The binder covers a surface made up of an exposed strand, neighbouring loops rich in proline and basic residues, and a hydrophobic helical patch on a tail assembly chaperone from Actinomycetes. All structures and outcomes here are computed, and none has been measured in a laboratory.

Target sequence: MSNPSETVSLRVDPDVLTIGDLEDFEEVVGAAIYDVLSPRPVIGPDGKKVLDEKGRPELETKIPTKALKALIWITQRSEKPGFSLEDARNVRVSALELVGSQDGPGNDEKQNA

Starting minibinder sequence: GYYYFRNPSPGLMFFKKELNGLRYYANWYKDPDEPDRIVIVVMISPKIVFFFYIDKNGEVKAPYDYEDYKEYEEDAKELAEDVRDFILNR

Here is the predicted structure of the unmutated complex.
């Protein structure tokens, strides 16, 4: 069965992740999860921070593929106990969904085209 | 290679706290222009984002005026202070 609608939700949730998940992440990646997921100012072609219309830094998160694999692994295995790093390695990038636009009642969050 | 998301995503923020019926999300980075400065980013959504920094005395300060969503700033600062405590005690 083709899985065109199958998504893999990426959510870093300290209420769900265990200490063991964090240790396993660090073992695979060589860095703490909060350091890997640290947002960073966007740097423009002139070598300077890109600022929004209010003069504040625009931010991005760049995740190395090794860390992305580890994130998929620790987030999926809580529902699929046999889910392995090899399974995570085979997840298509197009299947990934960042969970956050749907979090928290009352948050004013929008996803614009 | 990289995975890129639009600025910024609550789903990738490691720290969170529920305050007054809203969820606040946070993480931090080192300022690329001032290597000793740690910036703490707190958000409710991709459009309601606060920046704080830890000053030389370890105090959380806001470098910007958040006129349009100032009512959330005190709660956002509370999470930023939790993140400061994590950073300074790790």
């Amino acid at each position: 069965m083709s899985n065109p609608s199958e998504t893999v939700s990426l959510r870093v949730d300290p209420d769900v992740l265990t200490i063991g998940d964090l240790e396993d992440f660090e073992e695979v990646v060589g860095a703490a999860i909060y350091d890997v997921l640290s947002p960073r100012p966007v740097i423009g072609p002139d070598g300077k921070k890109v600022l929004d219309e209010k003069g504040r830094p625009e931010l991005e998160t760049k995740i190395p593929t090794k860390a992305l694999k580890a994130l998929i692994w620790i987030t999926q295995r809580s529902e699929k106990p046999g889910f392995s790093l090899e399974d995570a390695r085979n997840v298509r990038v197009s299947a990934l969904e960042l969970v956050g636009s749907q979090d928290g009642p009352g948050n004013d969050e929008k996803q614009n085209a | 290679g990289y995975y890129y998301f639009r600025n910024p995503s609550p789903g990738l923020m490691f720290f969170k706290k529920e305050l007054n019926g809203l969820r606040y999300y946070a993480n931090w980075y080192k300022d690329p222009d001032e290597p000793d400065r740690i910036v703490i980013v707190v958000m409710i959504s991709p459009k309601i984002v606060f920046f704080f920094y830890i000053d030389k005395n370890g105090e959380v300060k806001a470098p910007y005026d958040y006129e349009d969503y100032k009512e959330y700033e005190e709660d956002a600062k509370e999470l930023a202070e939790d993140v400061r405590d994590f950073i300074l005690n790790r």

Initially, binder Tyr3 pairs with the backbone of target Ile63, Phe14 and Trp28 rest against target Tyr34, and aspartates meet target Lys49 and Lys54. Residues belong to the binder unless assigned to the target. Each candidate is made from, and compared with, the best design so far, called the reference.

## Candidate 1

Changing tyrosine 2 to methionine, glycine 11 to glutamate and tryptophan 28 to phenylalanine increases predicted affinity. Met2 extends its predecessor's contact with target Lys62 to target Ile63 and Pro64. Glu11 keeps a backbone hydrogen bond to target Val12 and lies against target Arg11 and Val99, while Phe28 preserves the tryptophan's contacts. The added packing may help, though no change is isolated. All three enter the reference.

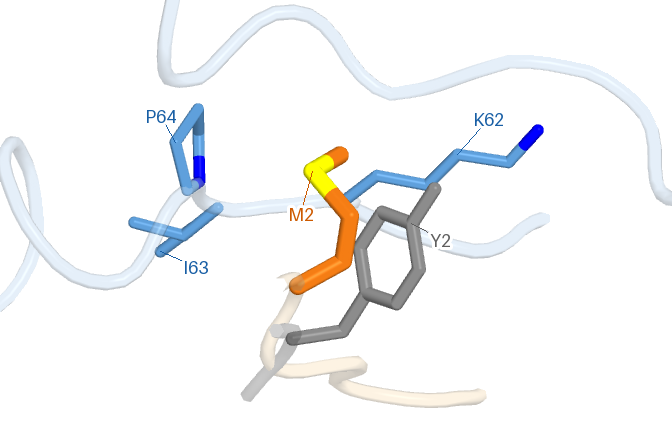
Tyrosine 2 to methionine beside target Lys62, Ile63 and Pro64, with the old side chain gray, the new orange and the target blue. These views use one predicted model apiece and draw its polar contacts as dashes; some don't hold up in repeat predictions, and the text doesn't count them.

## Candidate 2

With leucine 12 to phenylalanine, valine 41 to lysine and tyrosine 66 to histidine, interaction is predicted to be strongly disfavoured. Position 12 trades target Leu10 for target Ile63, and His66 loses target Arg56. Lys41 places a charge against hydrophobic target Leu59, a plausible cost.

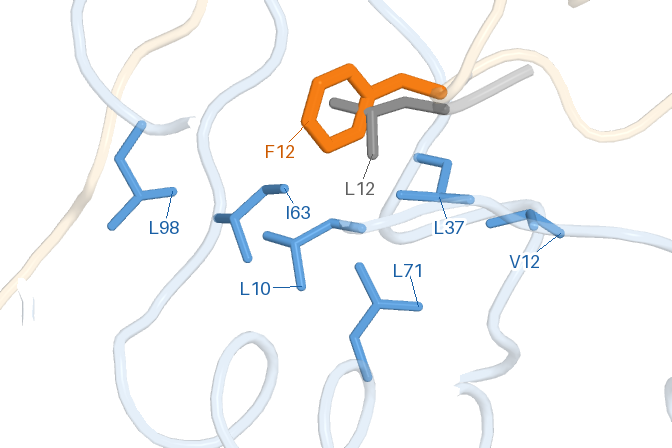
Leucine 12 to phenylalanine, with target Leu10, Ile63 and Leu98.

## Candidate 3

Introduced together, methionine 2 to tyrosine, tyrosine 4 to proline and glutamate 74 to aspartate improve predicted binding. The restored Tyr2 keeps methionine's partners, Pro4 largely gives up packing against target Glu60 and Lys62, and helical position 74 stays out of steady contact. The binder shifts, and Ser9 gains a backbone hydrogen bond to target Thr61. Proline's restricted backbone might favour this arrangement, but it is not tested alone. This candidate becomes the reference.

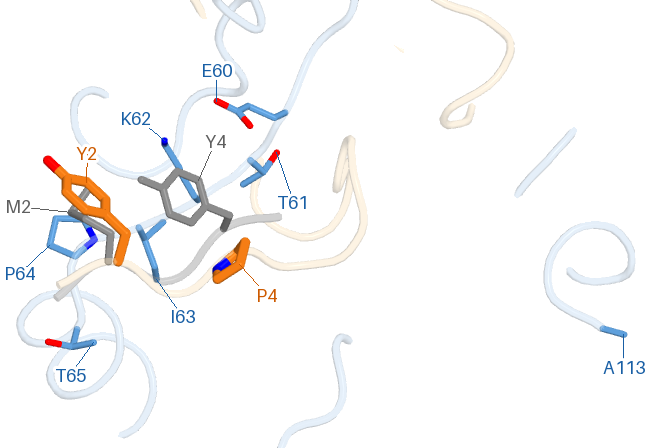
Methionine 2 to tyrosine and tyrosine 4 to proline, along target Glu60 through Thr65.

## Candidate 4

The form carrying asparagine 7 to glycine, leucine 22 to isoleucine and lysine 47 to alanine is predicted to perform worse than the reference. Gly7 bonds to target Thr61 through its backbone but lacks asparagine's packing against target Glu60. Ile22 loses target Gly106, and Ala47 only grazes the target. Reduced packing may explain the decline.

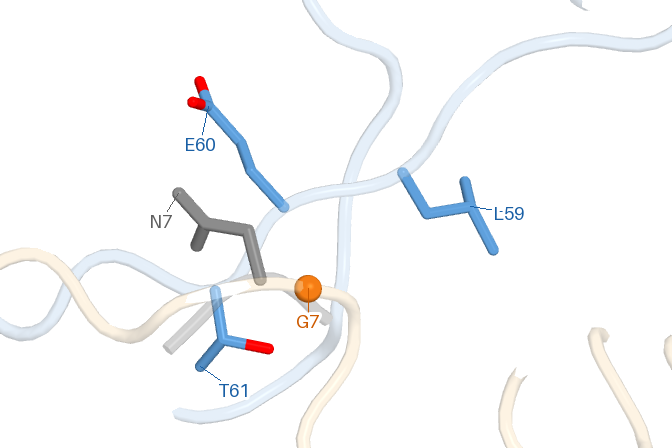
Asparagine 7 to glycine, with target Leu59, Glu60 and Thr61.

## Candidate 5

The effect of glutamate 11 to glycine, leucine 12 to glycine and isoleucine 44 to proline is to reduce predicted binding sharply. Both loop side chains resting on target Leu98 disappear. Pro44 gains a backbone hydrogen bond to target Asn107, but proline may disturb its strand, and consecutive glycines may loosen the loop.

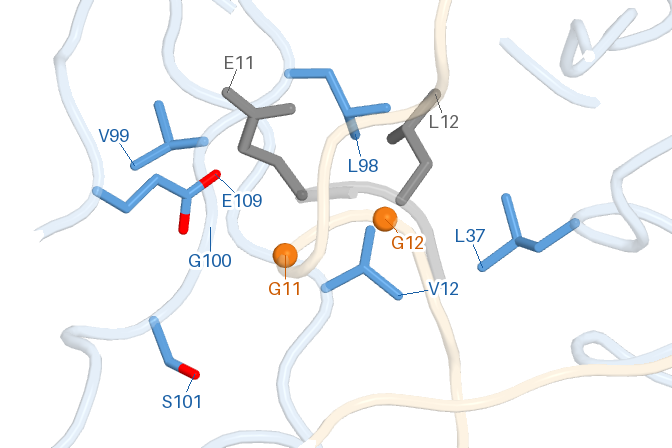
Glutamate 11 and leucine 12 to glycine, with target Val12, Leu37 and Leu98.

## Candidate 6

Changing arginine 6 to tyrosine, asparagine 7 to lysine and proline 8 to valine decreases predicted affinity. Neither Tyr6 nor Lys7 engages the target steadily, whereas Asn7 contacts target Glu60 and bonds to the backbone of target Thr61. Val8 adds contacts with target Pro39 and Glu60, apparently without compensating.

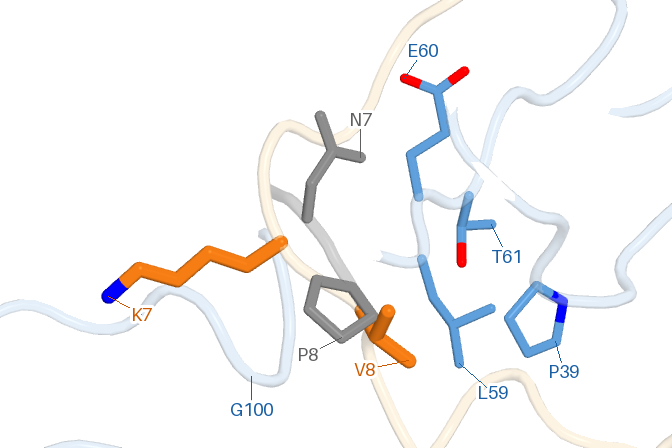
Asparagine 7 to lysine and proline 8 to valine, with target Pro39 and Leu59 through Thr61.

## Candidate 7

With lysine 30 to methionine, valine 41 to isoleucine and phenylalanine 86 to leucine, modelled interaction is strongly disfavoured. Position 30 still only brushes target Arg40, and Ile41 packs more fully against target Pro39 and Leu59. Leu86, on the binder's helix, loses target Tyr34, suggesting that this aromatic pairing matters.

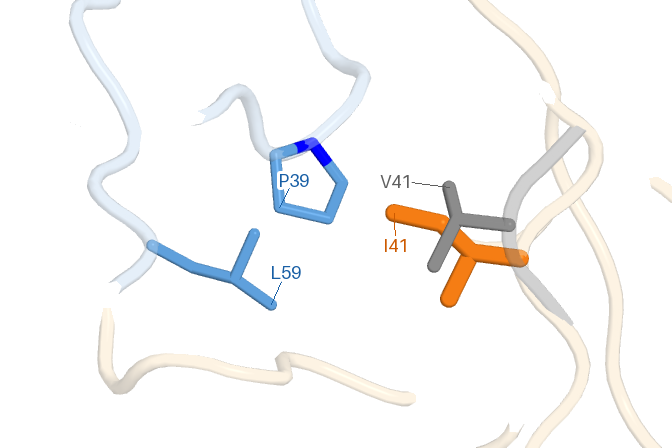
Valine 41 to isoleucine, with target Pro39 and Leu59.

## Candidate 8

Introducing glutamate 11 to arginine, tyrosine 29 to isoleucine and aspartate 31 to glutamate greatly impairs predicted binding. In the reference, Glu11 touches target Leu98, Tyr29 covers target Arg40 and Pro41, and Asp31 pairs with target Lys49. The candidate cannot be placed reliably on the target, so its contacts offer no explanation.

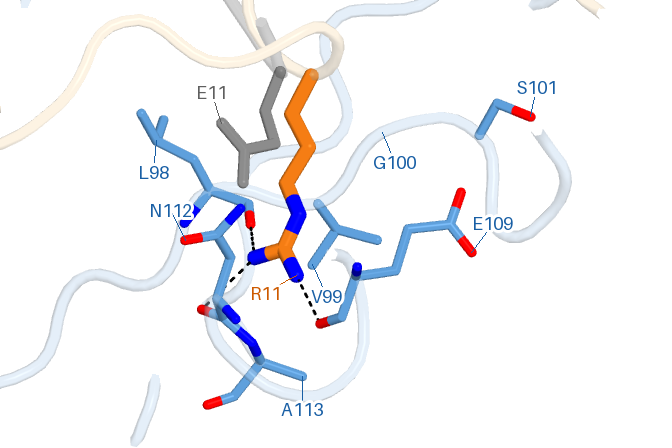
Glutamate 11 to arginine, with target Leu98 through Ser101.

## Candidate 9

The form with asparagine 27 to glutamine, tyrosine 64 to glutamate and phenylalanine 86 to valine is expected to perform far worse than the reference. Gln27 gains a hydrogen bond to the backbone of target Tyr34, but Val86 loses that residue, and Glu64 leaves target Arg56 and Pro57. Removing the aromatic rings probably outweighs the new bond.

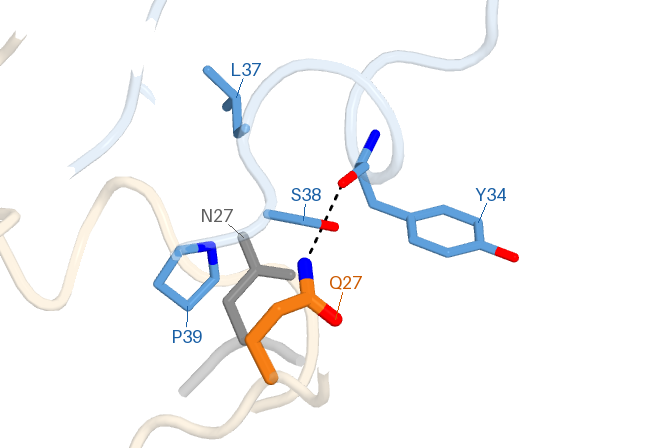
Asparagine 27 to glutamine, with target Tyr34, Ser38 and Pro39.

## Candidate 10

Together, tyrosine 25 to glutamine, valine 41 to leucine and tyrosine 66 to tryptophan greatly reduce predicted binding. Trp66 retains target Arg56, and Leu41 settles against target Pro39 and Leu59. Gln25 loses tyrosine's hydrogen bonds to the backbone of target Gly100 and Gln102, perhaps because it is too short.

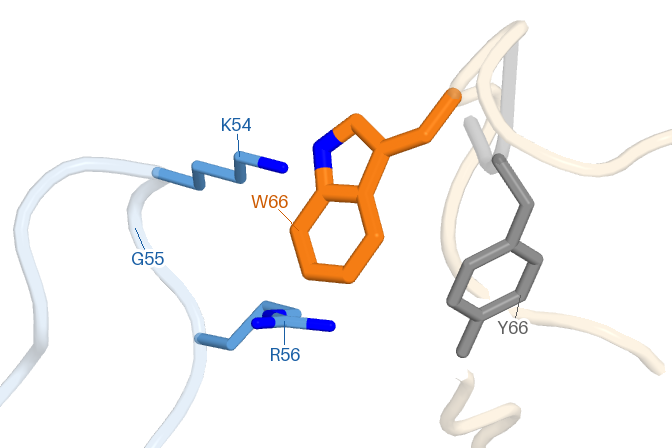
Tyrosine 66 to tryptophan, with target Lys54, Gly55 and Arg56.

## Candidate 11

Changing tyrosine 2 to asparagine, methionine 13 to isoleucine and aspartate 68 to glutamate sharply decreases predicted affinity. Asn2 keeps target Lys62 but loses target Ile63 and Pro64, and Ile13 loses target Pro39. Glu68 preserves the salt bridges to target Lys54 and Arg56, making lost nonpolar contact the likelier cause.

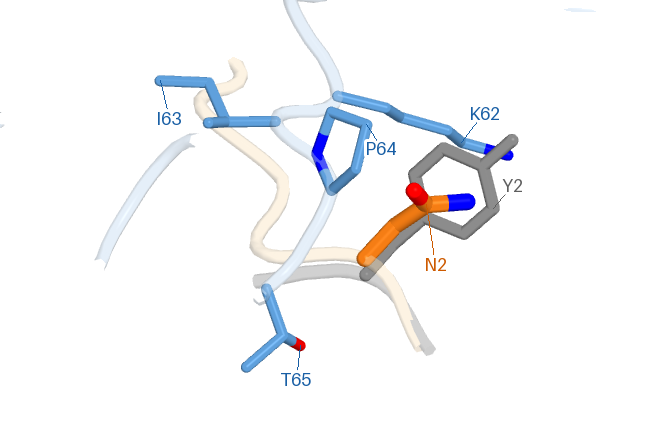
Tyrosine 2 to asparagine, along target Lys62 through Thr65.

## Candidate 12

With arginine 6 to tryptophan, serine 9 to glutamate and proline 46 to leucine, interaction is expected to be strongly disfavoured. Of the original loop residues, only Ser9 makes firm contact, at target Thr61. No dependable arrangement of the complex emerges, leaving the cause unresolved.

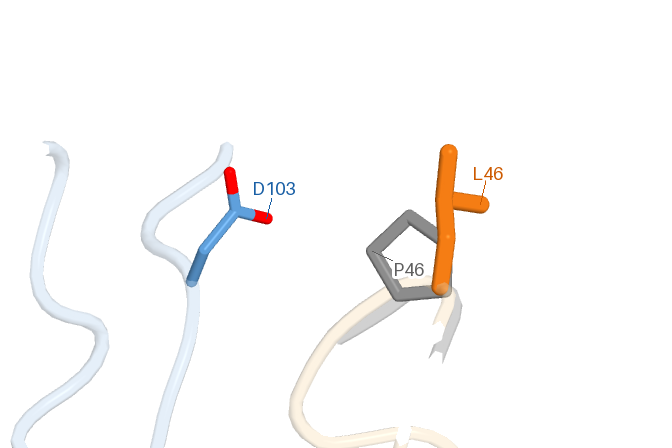
Proline 46 to leucine, with target Asp103 and the candidate superimposed on the reference pose.

## Candidate 13

Introducing phenylalanine 28 to methionine, tyrosine 29 to isoleucine and phenylalanine 51 to valine severely impairs modelled binding. Met28 keeps its predecessor's contacts. Ile29 meets target Pro39 instead of target Arg40 and Pro41, while Val51 loses target Pro57 and scarcely reaches target Leu59. These smaller strand residues probably cover the prolines less well than rings do.

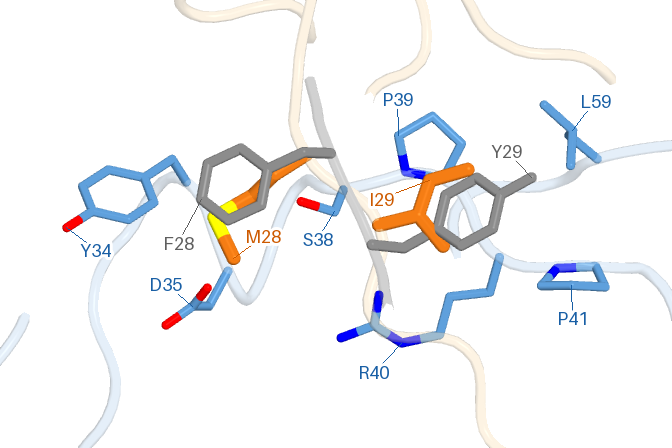
Tyrosine 29 to isoleucine and phenylalanine 28 to methionine, with target Tyr34 and Ser38 through Pro41.

## Candidate 14

The form bearing tyrosine 3 to isoleucine, glutamate 11 to phenylalanine and asparagine 27 to phenylalanine is predicted to fare far worse than the reference. Ile3 keeps its strand pairing but loses target Val93. Position 11 moves from target Leu98 to target Arg11 and Val99, and position 27 from target Ser38 to target Tyr34 and Pro39. The binder also shifts, obscuring individual contributions.

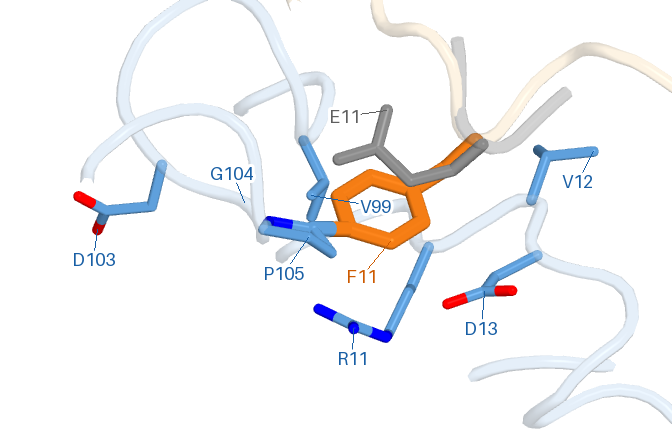
Glutamate 11 to phenylalanine, with target Arg11 and Val99 and the reference binder superimposed on the new pose.

## Candidate 15

The effect of arginine 23 to lysine, tyrosine 29 to leucine and isoleucine 44 to leucine is a large reduction in predicted binding. Lys23 gains a salt bridge to target Asp103, and Leu44 reaches target Pro105. Leu29, however, only skims the loop that tyrosine covers, which may outweigh both gains.

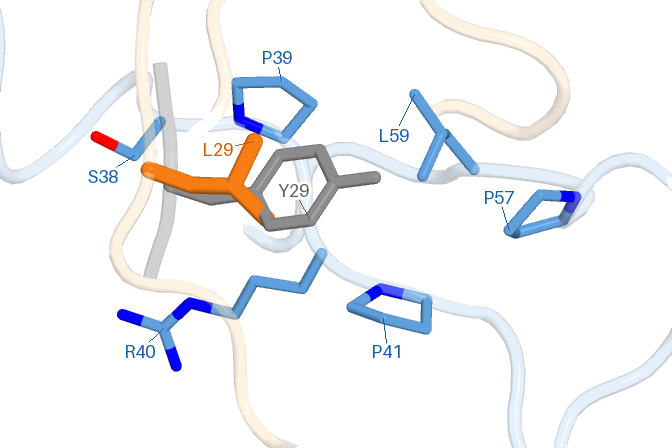
Tyrosine 29 to leucine, with target Ser38 through Pro41.

## Candidate 16

Changing phenylalanine 14 to tyrosine, lysine 16 to serine and tyrosine 29 to methionine greatly decreases computed affinity. The binder moves, and Tyr14 loses target Leu22, possibly because a hydroxyl suits that hydrophobic patch poorly. Ser16 lacks lysine's hydrogen bond to target Val12, and Met29 exchanges target Arg40 and Pro41 for target Pro39 and Leu59.

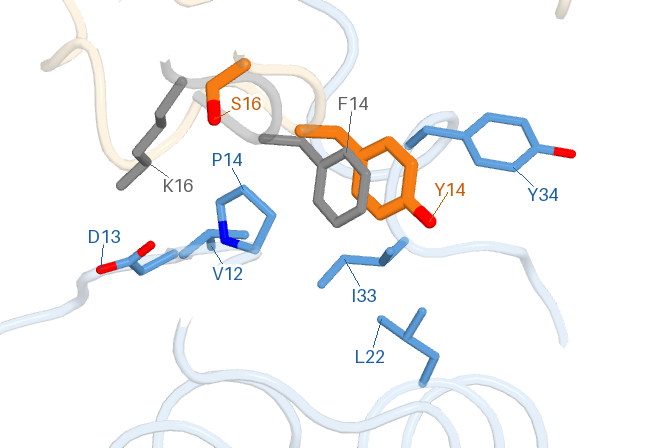
Phenylalanine 14 to tyrosine and lysine 16 to serine, with target Val12, Pro14, Leu22 and Tyr34.

## Candidate 17

With serine 9 to tyrosine, leucine 12 to isoleucine and proline 32 to lysine, modelled interaction is disfavoured. Tyr9 and Ile12 leave target Thr61 and Leu98, respectively, and both meet target Leu10. Lys32 loses proline's packing against target Pro41, Ile43 and Lys49, and the last may repel it.

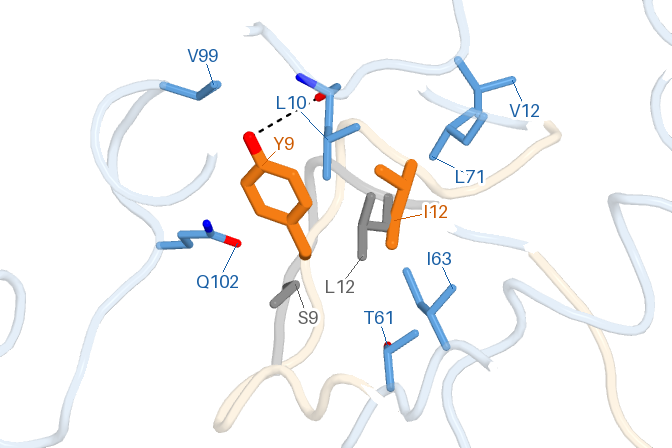
Leucine 12 to isoleucine and serine 9 to tyrosine, with target Leu10, Thr61, Ile63 and Gln102.

## Candidate 18

Introducing proline 4 to tyrosine, glutamate 11 to phenylalanine and isoleucine 44 to valine impairs predicted binding. Tyr4 packs against target Lys62 and Lys110, Phe11 trades target Leu98 for contacts including target Arg11 and Val12, and Val44 has no steady partner. Ser9 loses target Thr61, but the contacts do not single out a cause.

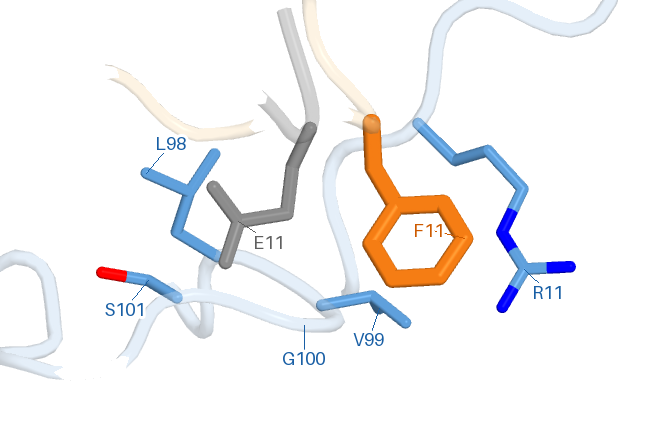
Glutamate 11 to phenylalanine, with target Arg11 and Leu98 through Ser101.

## Final design and target preferences

Candidate 3 is the best overall, with predicted binding far better than at the start. It carries tyrosine 4 to proline, glycine 11 to glutamate, tryptophan 28 to phenylalanine and glutamate 74 to aspartate.

Final sequence: GYYPFRNPSPELMFFKKELNGLRYYANFYKDPDEPDRIVIVVMISPKIVFFFYIDKNGEVKAPYDYEDYKEYEDDAKELAEDVRDFILNR

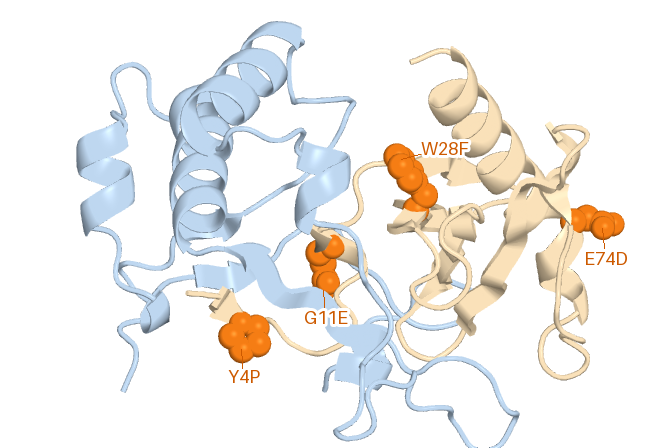
The final complex, with the target pale blue, the binder pale orange and side chains differing from the start as orange spheres.

The predictions favour a binder whose Tyr3 and Phe5 pair with the backbone of target Ile63 and Thr61, beside a large, mostly nonpolar residue at position 2. Small polar Asn7 and Ser9 extend this contact, although the Ser9 bond disappears in every later candidate that can be placed and may simply reflect the pose. Aromatic rings are favoured elsewhere: Phe14, Phe28 and Phe86 around target Tyr34, Tyr29 over target Arg40 and Pro41, and Phe51 and Tyr64 against target Pro57. Tyr25 supplies hydrogen bonds to the target backbone, while Asp31, Asp33 and Asp68 complement target Lys49, Lys54 and Arg56.

Because the changes come in groups, individual preferences remain inferences. The predictions argue most consistently against aliphatic replacements for Tyr29 or Phe86 and against enlarging Val41. They also disfavour stripping the side chains from both positions 11 and 12, or placing lysine at position 32. New contacts elsewhere do not appear to repay these losses.